Notebook: a 64-residue minibinder for a hydrogenase maturation protease

The target is a hydrogenase maturation protease from a Myxococcales bacterium, possibly one domain of it. Proteases of this family trim the hydrogenase large subunit as the enzyme matures.

Target sequence: MSLKIVGLGHVARGDDGVGLRVIEALRVQQLPADVSLLCASDGAALLELLEPESGFVLVDAVADPEHIGRLHILEPAALRVGAGPARRSGTSSHALGVAESLGIALALEQVDARRVKLLGVGIDPARCRSLCTELSPEVRAAIAPASLEAVRIAARLRSH

The site combines helix residues A44, L47, E48, E100, G103, I104, A107 and L108 with loop residues S93, H94, A95, L96, E109 and Q110. It is a mostly greasy surface with acidic residues set around it.

Starting binder, the first template: SNLTITFLARARLRRRNKETGKRERIFLPIYRVELDGFRFIFFIVVTVDEDGNVTIEPRPIPLN

Structure prediction before any mutation:
Amino acid sequence: MSLKIVGLGHVARGDDGVGLRVIEALRVQQLPADVSLLCASDGAALLELLEPESGFVLVDAVADPEHIGRLHILEPAALRVGAGPARRSGTSSHALGVAESLGIALALEQVDARRVKLLGVGIDPARCRSLCTELSPEVRAAIAPASLEAVRIAARLRSH
Amino acid sequence: SNLTITFLARARLRRRNKETGKRERIFLPIYRVELDGFRFIFFIVVTVDEDGNVTIEPRPIPLN
Repeated sequence: MSLKIVGLGHVARGDDGVGLRVIEALRVQQLPADVSLLCASDGAALLELLEPESGFVLVDAVADPEHIGRLHILEPAALRVGAGPARRSGTSSHALGVAESLGIALALEQVDARRVKLLGVGIDPARCRSLCTELSPEVRAAIAPASLEAVRIAARLRSH
Repeated sequence: SNLTITFLARARLRRRNKETGKRERIFLPIYRVELDGFRFIFFIVVTVDEDGNVTIEPRPIPLN
């Protein structure tokens, strides 16, 4: 089973681009041979990457303005459309959201729910209103532990 | 009644059909539908198999 760590977001959107920044940090590291790094700018791009034979670690920003930089590990069941902690509605940076994309992929059996995890990095969406590439200090500090956790999650998916 | 339909995305998928063994391409227009305060995801599964046969299946997913 191949393992894929997918960074979500856009680099010009400040903290909302943290998933991509985690992928950047991982690219300069030595990774297990069965781990691939991918990026997706929106839910449609994510949906096109999903396949039932692979394991997926999805790295994205999640709204947590009281605990910026905190890591969240979420199952697909907690991310079903309209369920669990989610990004703030109406301010989403993605036309098709991660939860919506996963819901469609599960409905089409294009992904195995046991082989997908979300690693969320807490952000304050209010800090993402201007076009910039700078990360908040808390989010920048979260990149190294998020990178480590992404690899750990991928290793756990390998044993399924 | 107020109806809002927002096009969200179009995705292209590939799979092998488990029952026929044929390769399929799937074209997937995806919408958010809002009607009198109700919201759901609506998508259309347009499947083209390797022989050119086409099927179309609309699928709603409620947002709640």

Four binder strands carry most of the interface. L8, A11 and L13 on strand 1, L28 and I30 on strand 2, I41 and F43 on strand 3 and I61 on strand 4 supply greasy contacts, while K18 and R32 pair with the target's E109 and E100. Structures and binding outcomes alike are computed here, not measured. Each mutant is compared with the current template and replaces it only if predicted to be better.

1. The first mutant is T6E/F43Y. On strand 1, T6 has no steady target contact; on strand 3, F43 packs against the target's I104 and L108. The predicted verdict on T6E/F43Y is essentially unchanged binding, so the template stays. E6 now hydrogen-bonds to the target's H94, while Y43 keeps I104 but loses L108. The new polar contact may offset the lost greasy one.

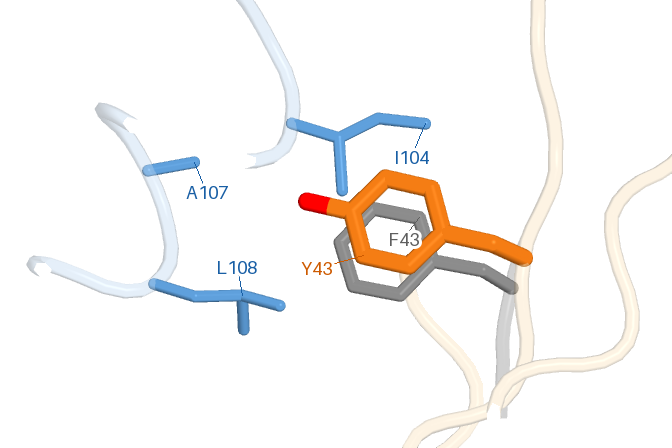
F43Y, with the old side chain in gray, the new one in orange and the target's I104, A107 and L108 in blue. These views use one predicted model apiece and draw its polar contacts as dashes; some don't hold up in repeat predictions, and the text doesn't count them.

2. The next mutant, R12V/R15Y, changes two strand 1 arginines. R12 bonds to the target's E48 through its backbone, and R15 only grazes L108 and Q110. In this binder, R12V/R15Y is predicted to reduce binding by a wide margin; the template stays. V12 keeps the backbone bond and Y15 still grazes Q110, so the contacts explain little. Losing positive charge near acidic E48 may contribute.

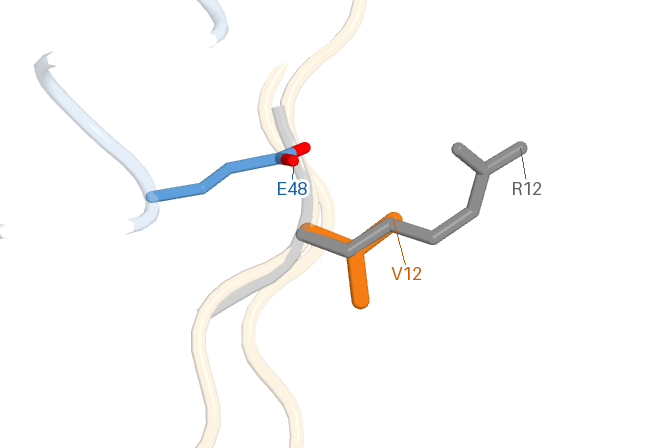
R12V beside the target's E48.

3. This mutant is L28A/I41L. L28, on strand 2, packs on the target's L108; I41, on strand 3, packs on E100 and I104. The short version for L28A/I41L: much worse binding expected, and no new template. L41 keeps both of its partners, but A28 touches nothing steadily. Alanine is probably too small to replace leucine's greasy contact, although L8 and L13 each lose a contact too.

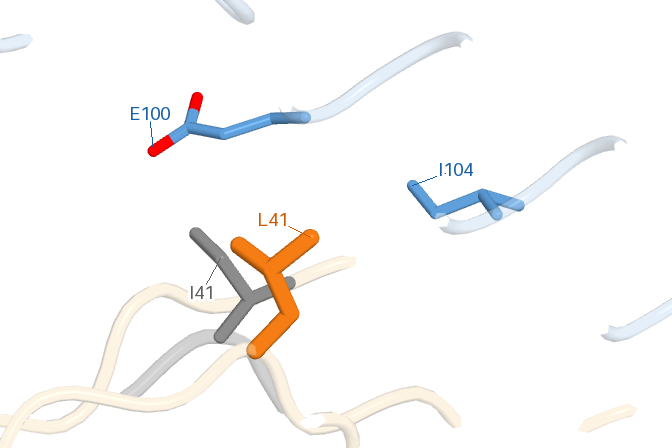
I41L beside the target's E100 and I104.

4. The mutant A11L/I61K enlarges one residue and charges another. A11 on strand 1 packs on the target's L47, and I61 on strand 4 packs on I104. The predicted verdict on A11L/I61K is strongly reduced binding; the template holds. L11 reaches A44, L47 and E48, but K61 trades I104 for G103 and lies close to the target's R80. Repulsion between those like charges is a plausible cost.

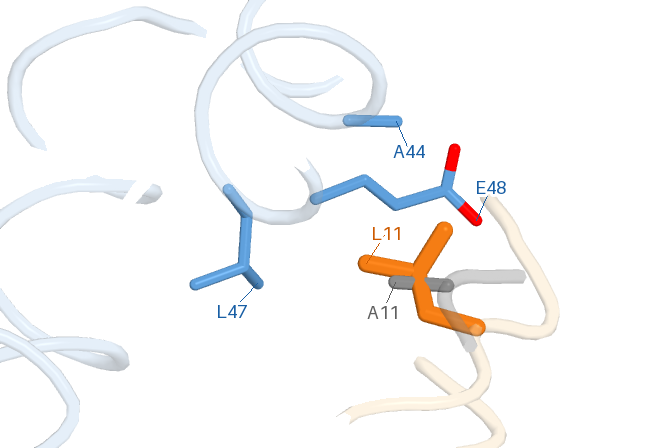
A11L beside the target's A44, L47 and E48.

5. The mutant A11S/R12A alters neighbors on strand 1: A11 packs on the target's L47, and R12 makes its backbone bond to E48. In this binder, A11S/R12A is predicted to reduce binding, and the template is kept. A12 retains the backbone bond, but S11 packs on E48 instead of L47, and L8 loses A95. Polar serine probably suits greasy L47 less well than alanine does.

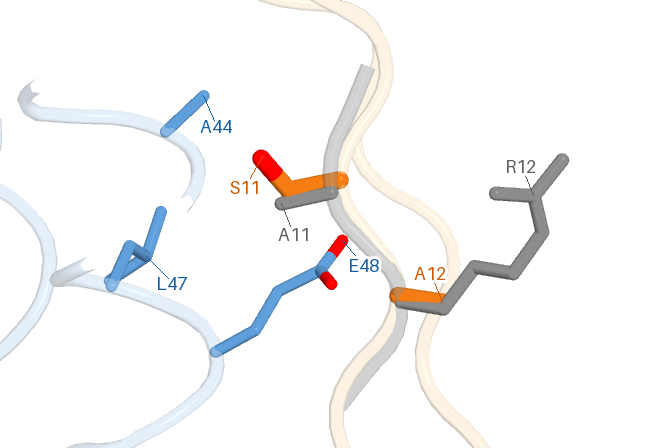
A11S and R12A beside the target's A44, L47 and E48.

6. In L28M/L63S, the strand 2 change replaces a residue packed on the target's L108, and the loop change replaces one that lightly brushes E100. The short version for L28M/L63S: worse binding expected, with the template retained. M28 packs on L47, I104 and L108, more partners than leucine had, and S63 merely brushes A83. The contacts do not explain the loss.

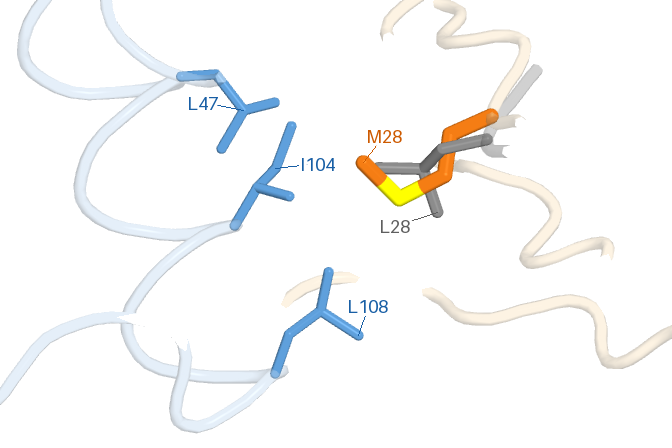
L28M beside the target's L47, I104 and L108.

7. The mutant L28K/R59M puts a charge where L28 packs on the target's L108, and removes one from strand 4, where R59 skims A107 and L108. The predicted verdict on L28K/R59M is greatly reduced binding, and the template is unchanged. The model settles on no reliable placement, so new contacts cannot be read. A charged lysine is probably a poor substitute for leucine against greasy L108.

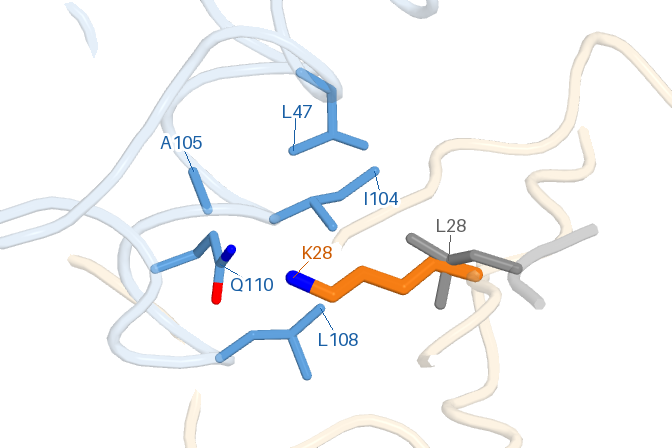
L28K, laid onto the earlier design's pose, with the target's L47, I104, A105, L108 and Q110.

8. The mutant N53D/I61L changes two strand 4 residues. N53 has no steady target contact, and I61 packs on the target's I104. In this binder, N53D/I61L is predicted to improve binding, and it becomes the new template. D53 still touches nothing steadily, while L61 packs on both G103 and I104; L8 gives up A95. The wider greasy contact of L61 may help, but the two changes are not separated.

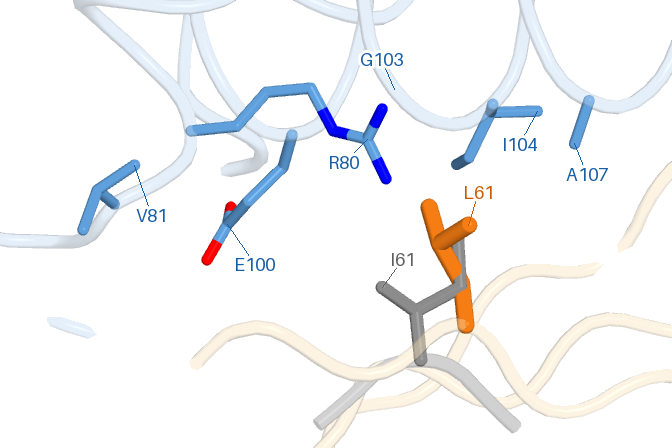
I61L among the target's R80, V81, E100, G103, I104 and A107.

9. On the new template, I41F/R59Y brings in two aromatic residues. I41 packs on the target's E100 and I104, and the R59 side chain now hydrogen-bonds to the backbone of A107. The short version for I41F/R59Y: far worse binding expected, so the template stays. F41 keeps E100 but loses I104, and Y59 packs on A107 without the hydrogen bond. Phenylalanine's larger, flat side chain may fit poorly here; V45 and L61 also lose contacts.

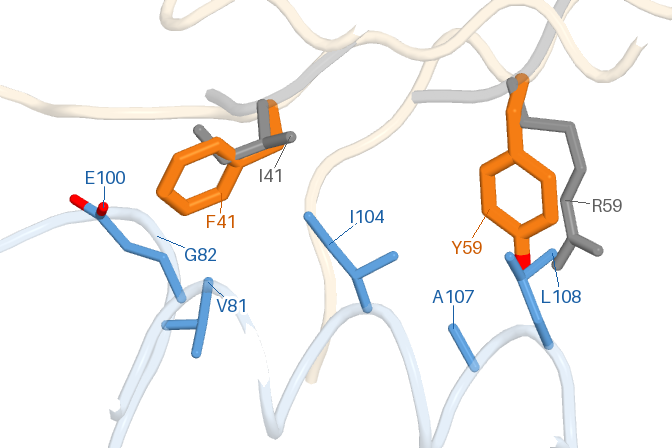
I41F and R59Y among the target's V81, G82, E100, I104, A107 and L108.

10. The mutant R12L/L61E touches strands 1 and 4. R12 makes the backbone bond to the target's E48, and L61 packs on G103 and I104. The predicted verdict on R12L/L61E is reduced binding; the template remains. L12 keeps its backbone bond, whereas E61 leaves both partners and packs on A107. A charged glutamate is probably ill-suited to the greasy contact with I104.

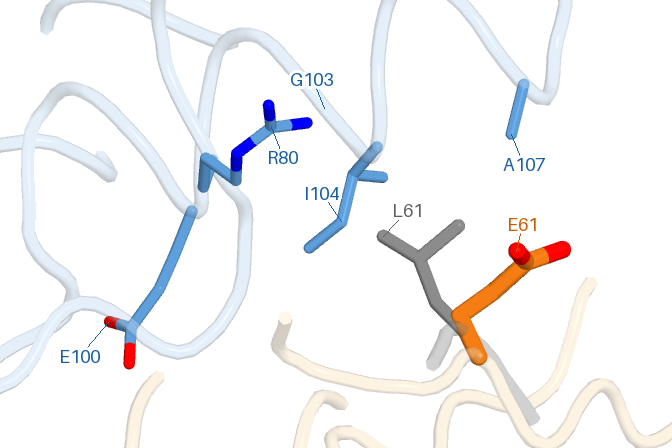
L61E among the target's R80, E100, G103, I104 and A107.

11. The mutant R14F/I41L pairs strand 1 with strand 3. R14 bonds to the target's Q110 through its backbone, and I41 packs on E100 and I104. In this binder, R14F/I41L is predicted to leave binding about the same, and the template is kept. F14 retains the backbone bond and L41 both partners, though V45 loses L108. Leucine is likely close enough to isoleucine in size and greasiness.

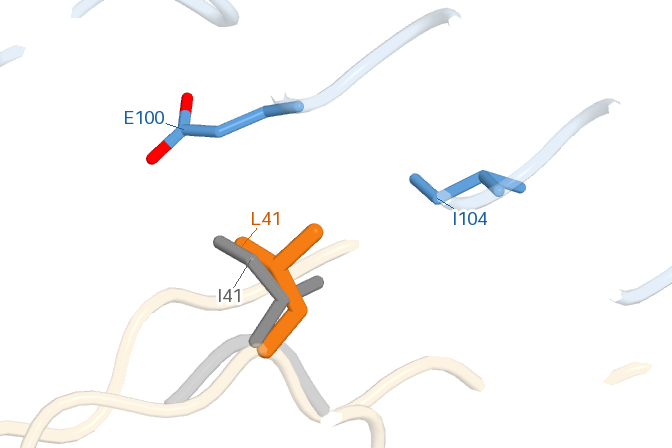
I41L beside the target's E100 and I104, on the second template.

12. The mutant L28K/R32E changes strand 2 twice. L28 packs on the target's L108, and the R32 side chain hydrogen-bonds to the backbone of S93. The short version for L28K/R32E: far worse binding expected, and the template stands. Again no reliable placement emerges, so contacts cannot be compared. Charge is the likely problem: lysine replaces a greasy residue, and glutamate brings negative charge to a region containing acidic E100.

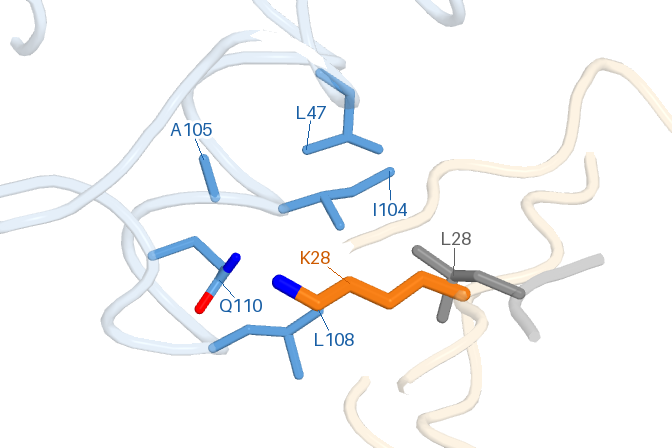
L28K, laid onto the second template's pose, with the target's L47, I104, A105, L108 and Q110.

13. In A11V/R32Y, A11 packs on the target's L47, and the R32 side chain bonds to the backbone of S93. The predicted verdict on A11V/R32Y is roughly unchanged binding; the template stays. V11 packs on A44, L47 and E48, but Y32 has no steady contact, while L8 loses L96 and L13 loses E48. Valine's extra greasy contact may make up for these losses.

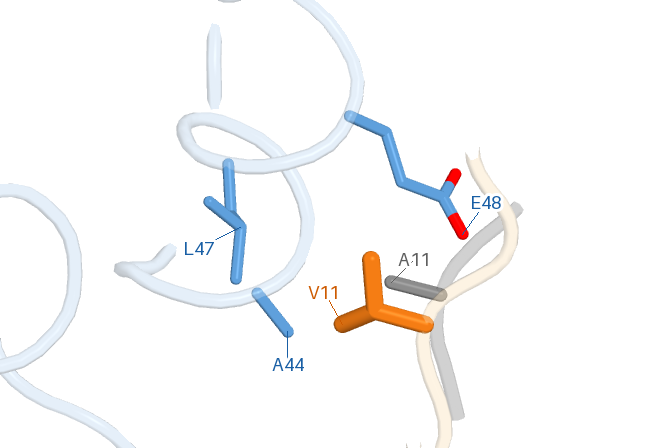
A11V beside the target's A44, L47 and E48.

14. The mutant I41N/L63Y changes strand 3 and a loop. I41 packs on the target's E100 and I104; L63 only brushes R80, V81 and E100. In this binder, I41N/L63Y is predicted to reduce binding, and the template holds. N41 hydrogen-bonds to E100 but no longer packs on I104, and Y63 has no steady contact. Polar asparagine is probably a poor match for greasy I104.

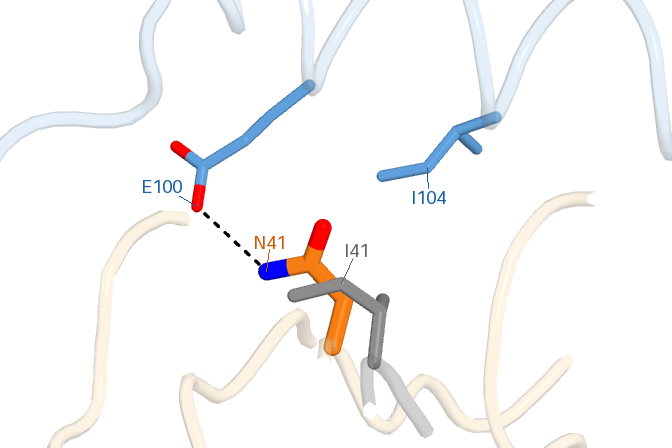
I41N beside the target's E100 and I104.

15. The mutant I26L/P60T changes strands 2 and 4 at two residues without steady target contacts. The short version for I26L/P60T: better binding expected, and this mutant becomes the template. L26 just grazes the target's L108, and T60 still touches nothing steadily. Meanwhile L28 loses L108 and R59 loses its bond to the A107 backbone. The contacts do not explain the gain, and neither change can claim it alone.

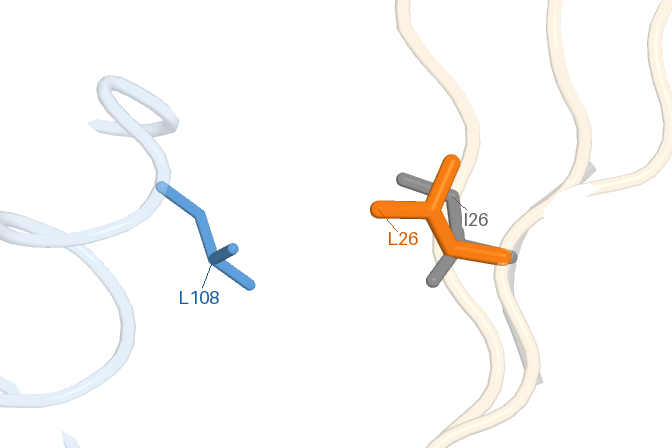
I26L beside the target's L108.

16. The mutant T6E/R15Q returns to strand 1. T6 now packs on the target's H94, and R15 grazes L108 and Q110. The predicted verdict on T6E/R15Q is about the same binding, so the template is kept. E6 adds a hydrogen bond to H94, and Q15 gains one to Q110, while L8 loses H94. The polar gains may simply balance that greasy loss.

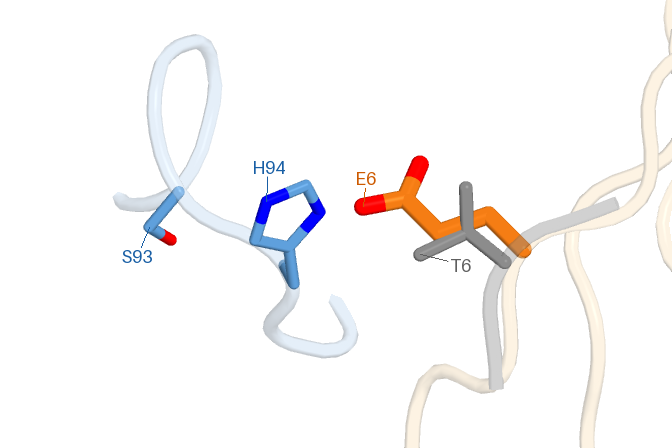
T6E beside the target's S93 and H94.

17. The mutant E34D/I44P changes strands 2 and 3 at residues with no steady target contact. In this binder, E34D/I44P is predicted to leave binding nearly unaltered, and the template stays. D34 and P44 remain without contacts. Elsewhere, R32 loses its salt bridge with E100 and I41 loses I104, while A9 gains L96 and R59 regains the A107 backbone. These shifts may cancel out.

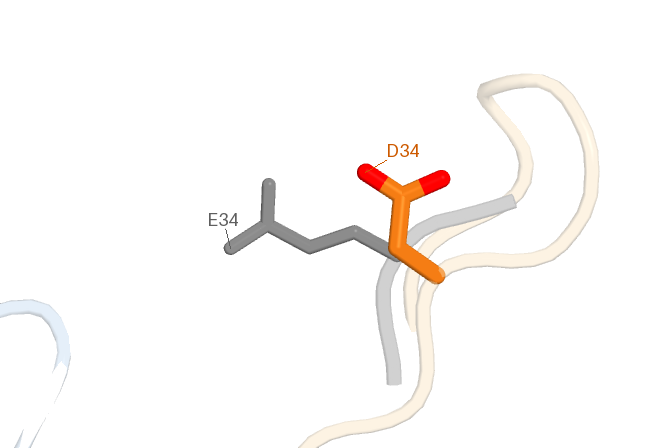
E34D, with no target residue close enough to be drawn.

18. The mutant R14Q/V45R changes strands 1 and 3. R14 makes its backbone bond to the target's Q110, and V45 brushes L108. The short version for R14Q/V45R: worse binding expected, with no change of template. Q14 keeps the backbone bond, R45 packs on L108, and L28 regains L108. The contacts alone do not explain the loss, though arginine's charge may sit poorly against greasy L108.

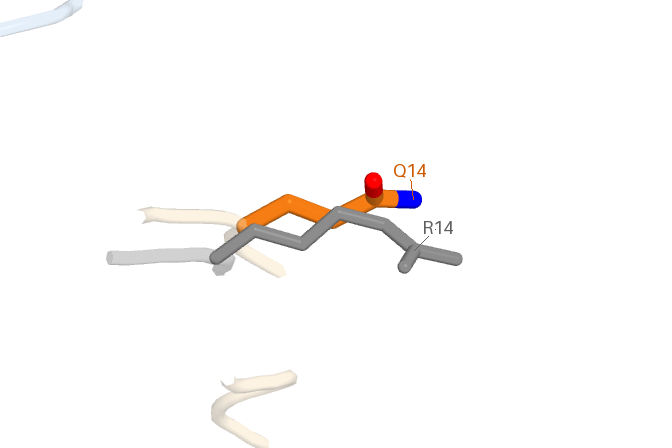
R14Q, with no target residue close enough to be drawn.

The last template is the overall best, and it is predicted to be far better than the start. It carries I26L, N53D, P60T and I61L.

Final sequence: SNLTITFLARARLRRRNKETGKRERLFLPIYRVELDGFRFIFFIVVTVDEDGDVTIEPRTLPLN

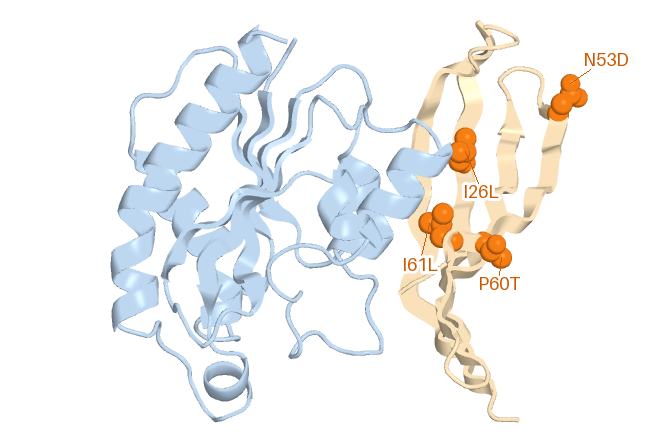
The whole final complex, target in pale blue and binder in pale orange, with the side chains that differ from the start as orange spheres.

What this target wants from a binder, as far as the predictions go, is a greasy core with positive charge placed around it. Because every mutant carries two changes, most of these lessons remain provisional.

At the core, the predictions favor leucine at 61, facing the target's G103 and I104; both mutants with a charged residue there fare worse. Position 41 favors isoleucine or leucine against I104, while the mutants with phenylalanine or asparagine lose that contact and rank lower. Leucine is the safest choice at 28: alanine, methionine and lysine all appear in worse mutants, though the final model shows no steady contact for L28 itself. At 11, a small greasy residue suits L47. Alanine and valine are tolerated, the serine mutant is worse, and the leucine result is clouded by I61K.

Around the core, R12 is worth keeping. All three of its replacements occur in worse mutants although the backbone bond to E48 survives, so its positive charge may matter. R32 can pair with E100; tyrosine is tolerated there alongside A11V, but glutamate appears in a much worse mutant. K18 pairs with E109 and remains untested.

Position 6 accepts threonine or glutamate near H94. The clearest things to avoid are charge within the greasy core and loss of the packing on I104. Gains can also come from residues with little target contact, as I26L/P60T shows, so counting contacts alone is an incomplete guide.